Scientist: The target is a nucleotidyltransferase, with this sequence: MSKPNRDWKLLILDILESINKIERYTEGMDYELFEKAEQTKDAVVRNLEIIGEASSKIPKDIQQKYNHIPWGKIIAMRNRMIHGYFTIDYRIVWKIIKEDLPELKEQLEQTLKKEKG

The starting minibinder is: QIDIDALKERYGFETPIELEDALLMSKPGDPKFPGLSAQEYNEAAFVLSEILEEMAAEMRAAQ

Backbone model:
Amino acid sequence: MSKPNRDWKLLILDILESINKIERYTEGMDYELFEKAEQTKDAVVRNLEIIGEASSKIPKDIQQKYNHIPWGKIIAMRNRMIHGYFTIDYRIVWKIIKEDLPELKEQLEQTLKKEKG
Amino acid sequence: QIDIDALKERYGFETPIELEDALLMSKPGDPKFPGLSAQEYNEAAFVLSEILEEMAAEMRAAQ
Repeated sequence: MSKPNRDWKLLILDILESINKIERYTEGMDYELFEKAEQTKDAVVRNLEIIGEASSKIPKDIQQKYNHIPWGKIIAMRNRMIHGYFTIDYRIVWKIIKEDLPELKEQLEQTLKKEKG
Repeated sequence: QIDIDALKERYGFETPIELEDALLMSKPGDPKFPGLSAQEYNEAAFVLSEILEEMAAEMRAAQ
């Protein structure tokens, strides 16, 4: 009852949608192609911002319950992208796309299964 | 709360940005951060993002 107009599961669905978009945008790329693809980089960055923003709005008790998910890392990546005063290393972005997002997607899908009842 | 200055010294980083980049390139349990638990890793990433956000806000206010 205390959540005004927003269910945290809707935030997880937003995160999953943005992960799926990033996967679609980078399909078939390696880092060399990604590094030169300015429009793809911009689209990926925007979706990482959405992921981090949604992650930051998930209640702390839910984040703690699922603390195997690296919430702090996900939020930190988004914060680096929105400030404009700190450069981002696109090698870090690529690693997150290829290594961290697939794992996060699986973890969030399992979280939604567990919380259906 | 995790001590970012102590982590910088322990792992050989001079700036919070360098430490955050290293954490973002790694995972909990990464050999680069021996002795850092998964909970400490996650807390460090979160605290670092708050510090960097404060630094960025200060830079914007100085414009």

All structures and binding effects here are computed predictions, not experimental measurements.

After F46Y, does the binder attach to the target better than before?

Colleague: No, it is predicted to attach about as before. The binder's F46, in helix 3, rests against the target's G72 and I75. Tyrosine adds a hydroxyl and only grazes those two and the target's K60. New contacts elsewhere, including hydrogen bonds from the binder's N42 to the target backbone, may offset the looser fit. F46 stays.

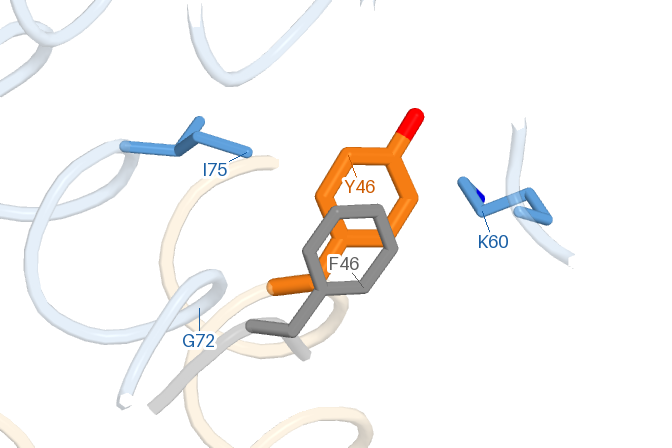
F46Y beside the target's K60, G72 and I75, with the old side chain gray, the new one orange and target residues blue. The close-ups each come from a single predicted structure, whose polar contacts are dashed; the text follows the consensus of the predictions, so the two can differ.

Scientist: With N42D/R60E, is binding tightened or loosened?

Colleague: Seemingly neither, in the model. In helix 3, the binder's N42 touches the target's P70 and hydrogen-bonds to the backbone of W71 and G72. Aspartate keeps the P70 contact and bonds to G72 and K73. Binder position 60 lies against the target's Y85 with either charge. The contacts change little, and neither mutation is kept.

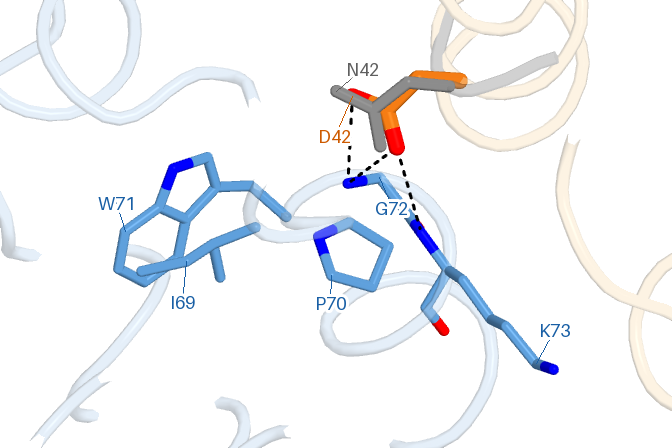
N42D beside the target's I69 through K73.

Scientist: Is N42H an upgrade over the best design so far?

Colleague: No, it's a predicted downgrade. The variant has no reliable placement on the target, so its contacts are unknown. Perhaps a histidine ring is too bulky to reproduce asparagine's hydrogen bonds to the target backbone at W71 and G72.

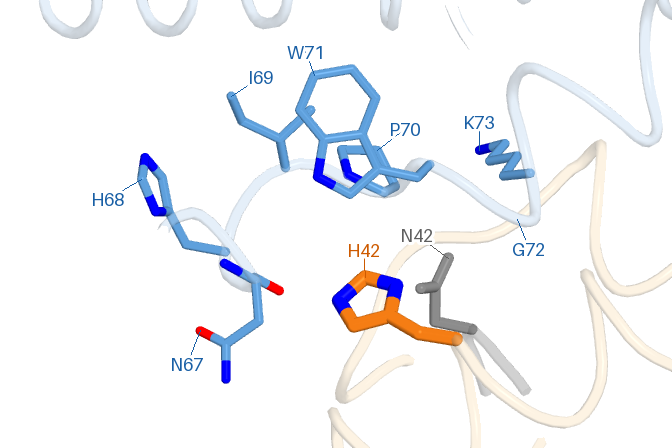
N42H beside the target's N67 through K73.

Scientist: What verdict would you give E20Q/A56M?

Colleague: Neutral; computed binding is flat. In helix 2, the binder's E20 forms a salt bridge with the target's R80, whereas uncharged glutamine only brushes R80 and A76. In helix 3, methionine meets the same target residues as alanine: H83, Y85 and F86. The binder's L24 gains contacts while its S49 and L52 lose some, so the effects may cancel. The starting design stands.

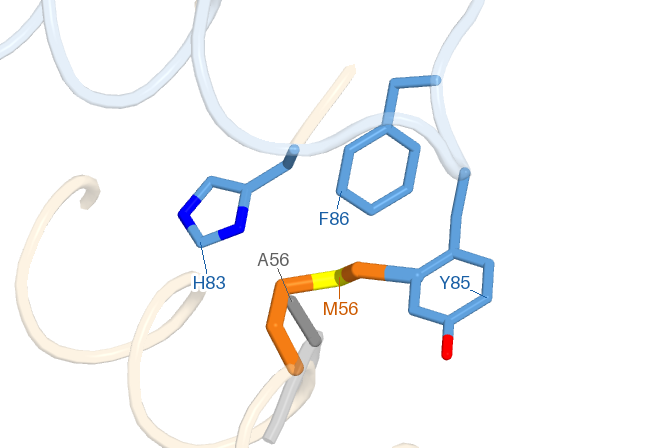
A56M with the target's H83, Y85 and F86.

Scientist: Should L24N/L52F be considered a downgrade?

Colleague: Yes, a large one by prediction. The binder's L24, in helix 2, lies against the target's K73 and I92, and its L52, in helix 3, meets the target's F86. The variant's position is uncertain. A short polar asparagine could sacrifice nonpolar contact and phenylalanine could crowd F86, but the two effects can't be separated.

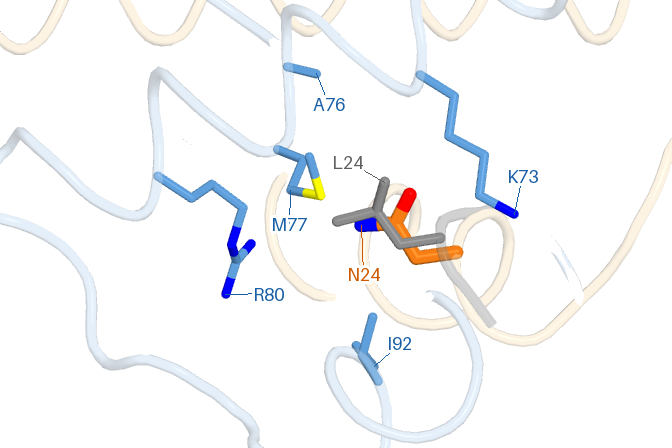
L24N with the target's K73, A76, M77, R80 and I92.

Scientist: Does the binder attach better after F46H/L52F?

Colleague: No, it is expected to attach less well. A smaller, more polar ring replaces the one beside the target's G72 and I75, and no trustworthy complex emerges. L52F appears in both this variant and the previous one, which makes it a suspect, though each time its partner could be responsible.

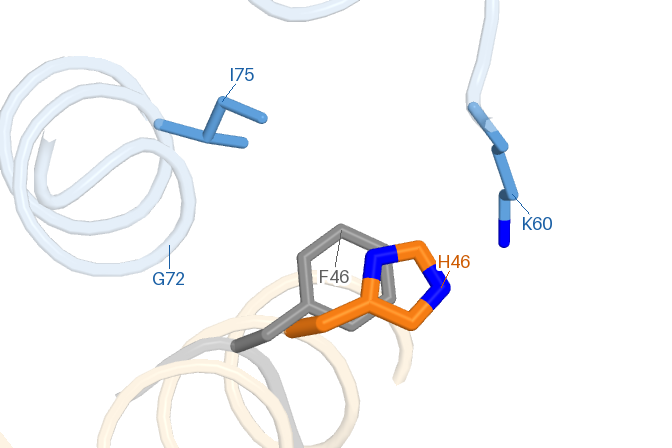
F46H with the target's K60, G72 and I75.

Scientist: Does N42V/F46I tighten binding or loosen it?

Colleague: It loosens it, by the look of the prediction. With no dependable structure, I can only infer why. Valine's side chain cannot hydrogen-bond to the target backbone as asparagine's does, and isoleucine lacks phenylalanine's reach toward the target's G72 and I75.

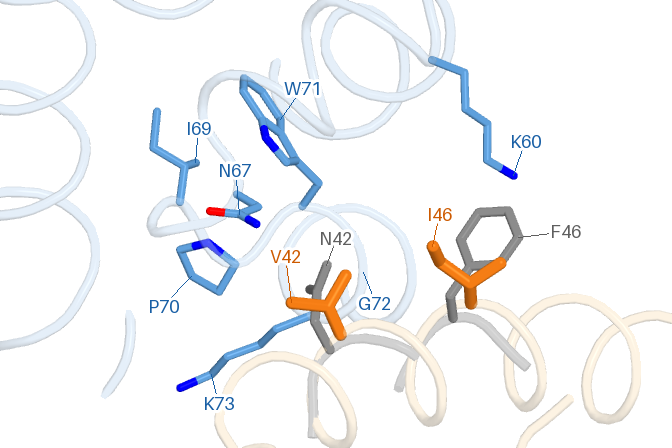
N42V/F46I laid onto the earlier design's pose, near target residues including P70, W71, G72 and K73.

Scientist: Would I17Y/Y41Q be an upgrade?

Colleague: No, it's modelled as a downgrade. The binder's I17, in helix 2, touches the target's F86, and its Y41, in helix 3, lies against the target's K73. One position gains bulk and the other loses an aromatic ring, but the new contacts are too uncertain to say which matters.

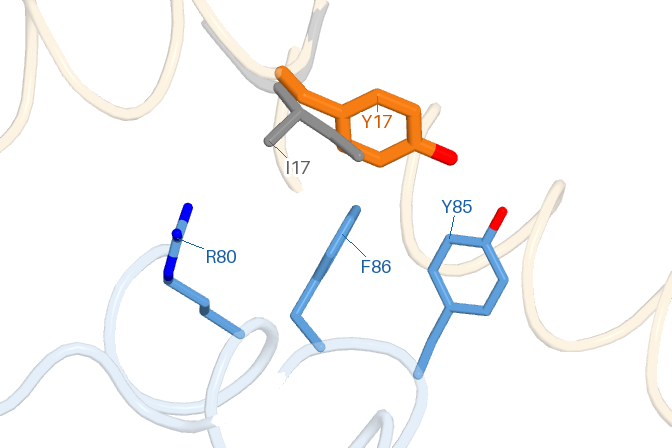
I17Y with the target's R80, Y85 and F86.

Scientist: What is your verdict on A45K?

Colleague: Very unfavourable; predicted binding falls sharply. The binder's A45, in helix 3, sits against the target's G72 and K73. The variant can't be placed with confidence, but lysine would plausibly bring a positive charge next to that of K73. The starting sequence remains the best design so far.

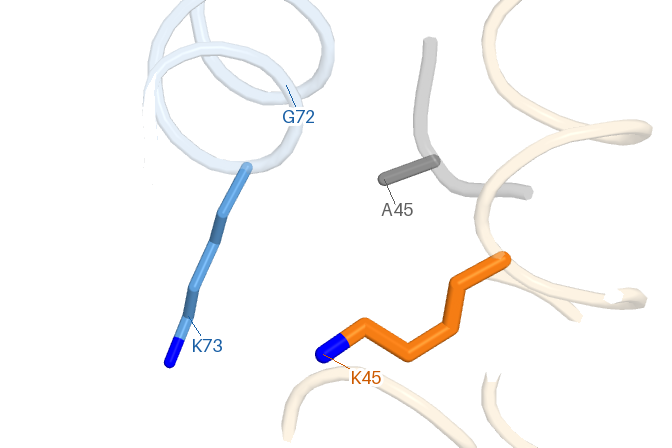
A45K with the target's G72 and K73.

Scientist: Should we count L24F/N42D as a downgrade?

Colleague: No, it's a large predicted upgrade, and both mutations are carried forward. The binder's F24 keeps leucine's contacts with the target's K73 and I92 and also reaches A76, M77 and R80, while its backbone hydrogen bond moves from K73 to K95. The binder's D42 bonds to the backbone of G72 and K73 at the start of a target helix, where a negative charge is generally welcome. Since N42D/R60E is neutral, the ring's broader nonpolar contact seems the likelier cause, though neither mutation is tested alone.

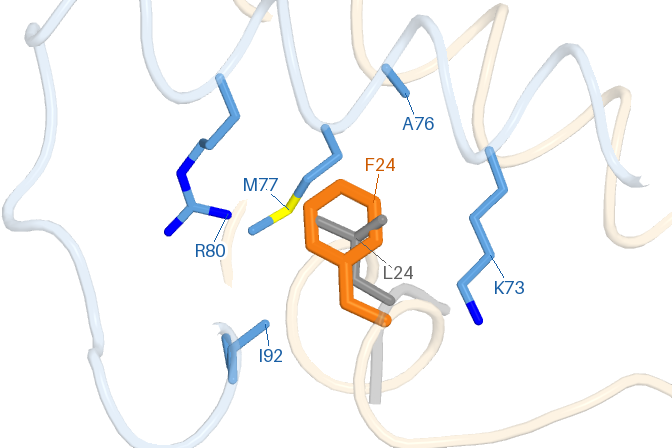
L24F with the target's K73, A76, M77, R80 and I92.

Scientist: On that new background, does K27R/L52I make the binder attach better?

Colleague: No, about as before, according to the model. At binder position 27, in a loop, arginine preserves lysine's salt bridge to the target's E103. Isoleucine likewise preserves leucine's contact with the target's F86. Both swaps conserve the chemistry, although the binder's E53 loses a hydrogen bond to the target's H83. Neither is adopted.

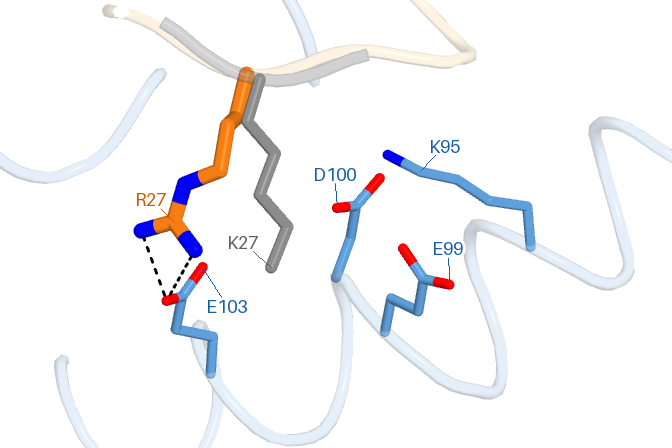
K27R with the target's K95, E99, D100 and E103.

Scientist: With F24Q/S49T, is binding tighter or looser?

Colleague: Looser, going by the prediction. Glutamine still touches the target's K73 and M77 and hydrogen-bonds to the K73 backbone, but gives up A76, R80 and I92. In helix 3, threonine engages the target's N79, where serine rests on A76. The binder's E20 and K27 also lose their salt bridges, to R80 and E103 respectively. The new hydrogen bonds apparently don't repay these losses.

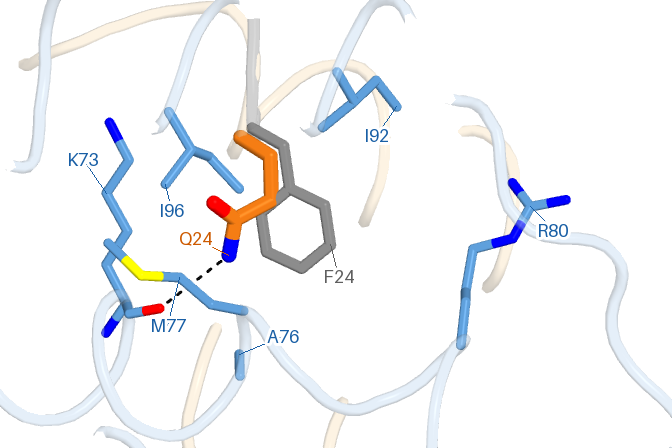
F24Q with the target's K73, A76, M77, R80, I92 and I96.

Scientist: Is F24Q/D42T an upgrade over the best design so far?

Colleague: No, it's a steep computed downgrade, with no reliable bound arrangement. The binder gives up both the ring spanning the target's K73 to I92 patch and the aspartate that bonds to the G72 and K73 backbone. Disturbing both sites at once may explain the size of the drop.

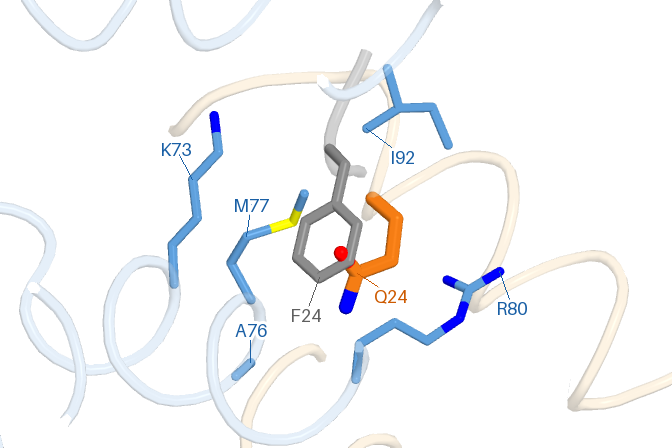
F24Q laid onto the earlier design's pose, with the target's K73, A76, M77, R80 and I92.

Scientist: How would you judge D21G?

Colleague: Strongly unfavourable; expected binding goes far down. In helix 2, the binder's D21 forms a salt bridge with the target's R80 and touches I92. Glycine has no side chain for either job and also tends to destabilize helices. The variant's placement is unresolved, so either effect could be at work.

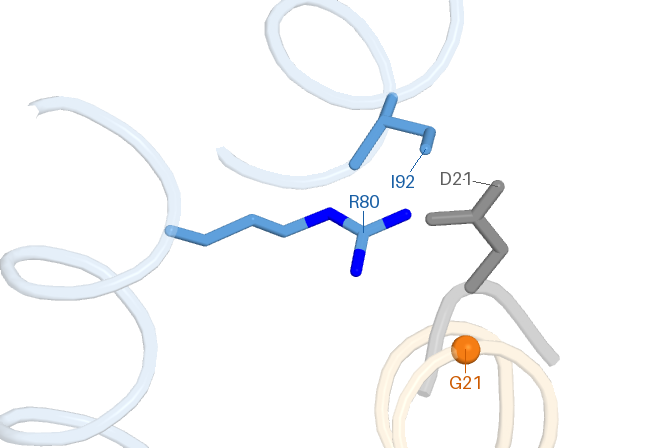
D21G with the target's R80 and I92.

Scientist: Is A45F to be considered a downgrade?

Colleague: No, it's a large upgrade in the model, and it joins the best design so far. Alanine at this point touches only the target's K73, whereas phenylalanine covers G72, K73 and A76. The binder's neighbouring F46 also gains contact with the target's W71. This single mutation earns the credit, probably because the small G72 and A76 leave room for a flat ring beside the hydrocarbon part of K73.

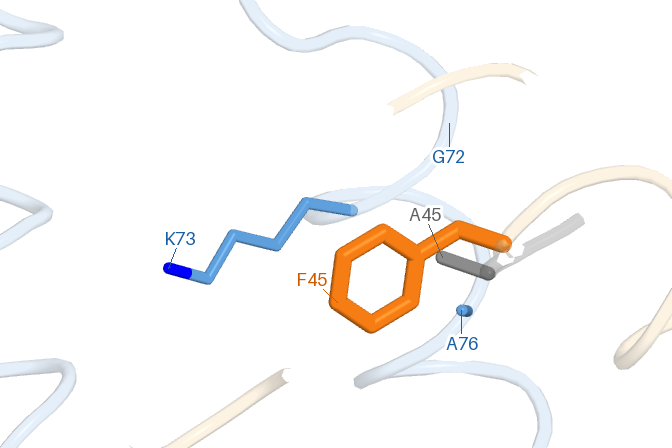
A45F with the target's G72, K73 and A76.

Scientist: After I17V, does that design attach any better?

Colleague: No, predicted attachment is about the same. Valine is one carbon smaller but still reaches the target's F86, although the binder's A56 loses its own contact with that ring. A smaller nonpolar side chain seems tolerated without being helpful, so I17 stays.

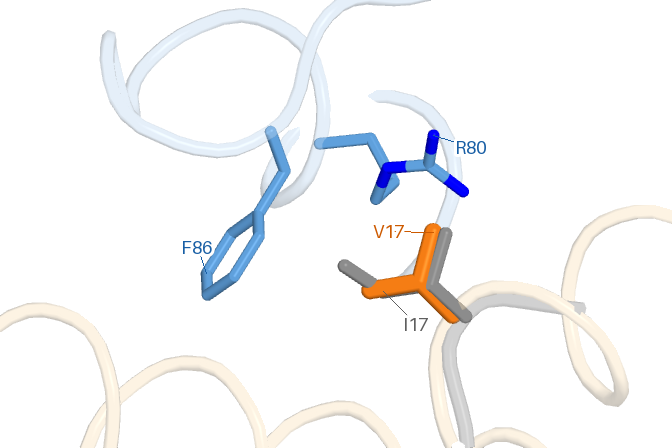
I17V with the target's R80 and F86.

Scientist: With F45D, is binding tightened or loosened?

Colleague: Greatly loosened, as modelled. Aspartate still touches the target's G72 and K73 but no longer reaches A76. The binder's E20 also loses its salt bridge to the target's R80, and its Y41 loses a hydrogen bond to K73. Since lysine also fares badly at position 45, the site appears to prefer a nonpolar surface to a charge of either sign.

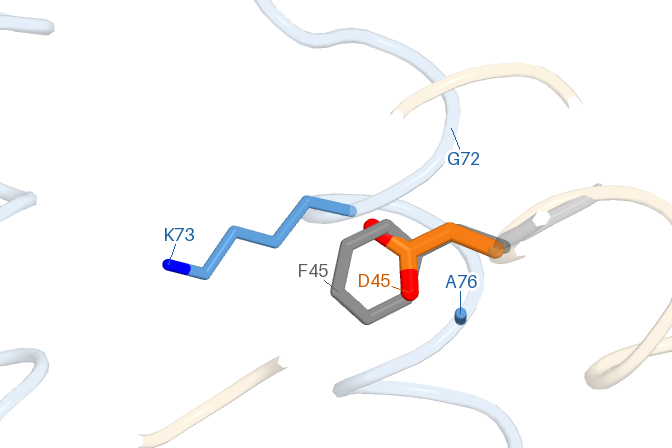
F45D with the target's G72, K73 and A76.

Scientist: Which design is best overall?

Colleague: The one carrying L24F/N42D/A45F. It is predicted to bind far better than the start, with a confidently modelled interface. Its sequence is: QIDIDALKERYGFETPIELEDALFMSKPGDPKFPGLSAQEYDEAFFVLSEILEEMAAEMRAAQ

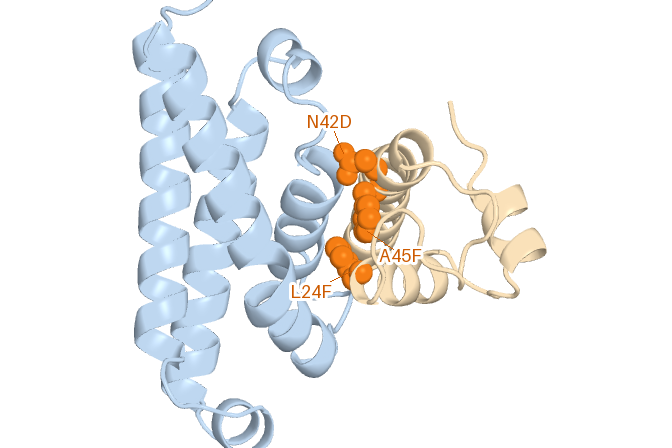
The whole final complex, with the target pale blue, the binder pale orange and the side chains that differ from the start as orange spheres.

Scientist: So what does this target want from a binder?

Colleague: The predictions favour aromatic rings at binder positions 24 and 45, against the target helix that carries K73 and A76. The evidence is most direct for F45, since position 24 never changes alone. They also favour aspartate at 21, paired with the target's R80, and a compact hydrogen-bond acceptor at 42, aspartate or asparagine, facing the target backbone from W71 to K73.

Other positions seem more forgiving. Binder position 46 accepts phenylalanine or tyrosine, and 17 accepts isoleucine or valine. Paired mutations suggest latitude at 20, 27, 56 and 60, and room for isoleucine at 52.

The things to avoid are a charge at 45, glycine at 21 and histidine at 42. Polar residues at 24, valine or threonine at 42 and phenylalanine at 52 also accompany weaker predicted binding, though each appears only alongside another mutation.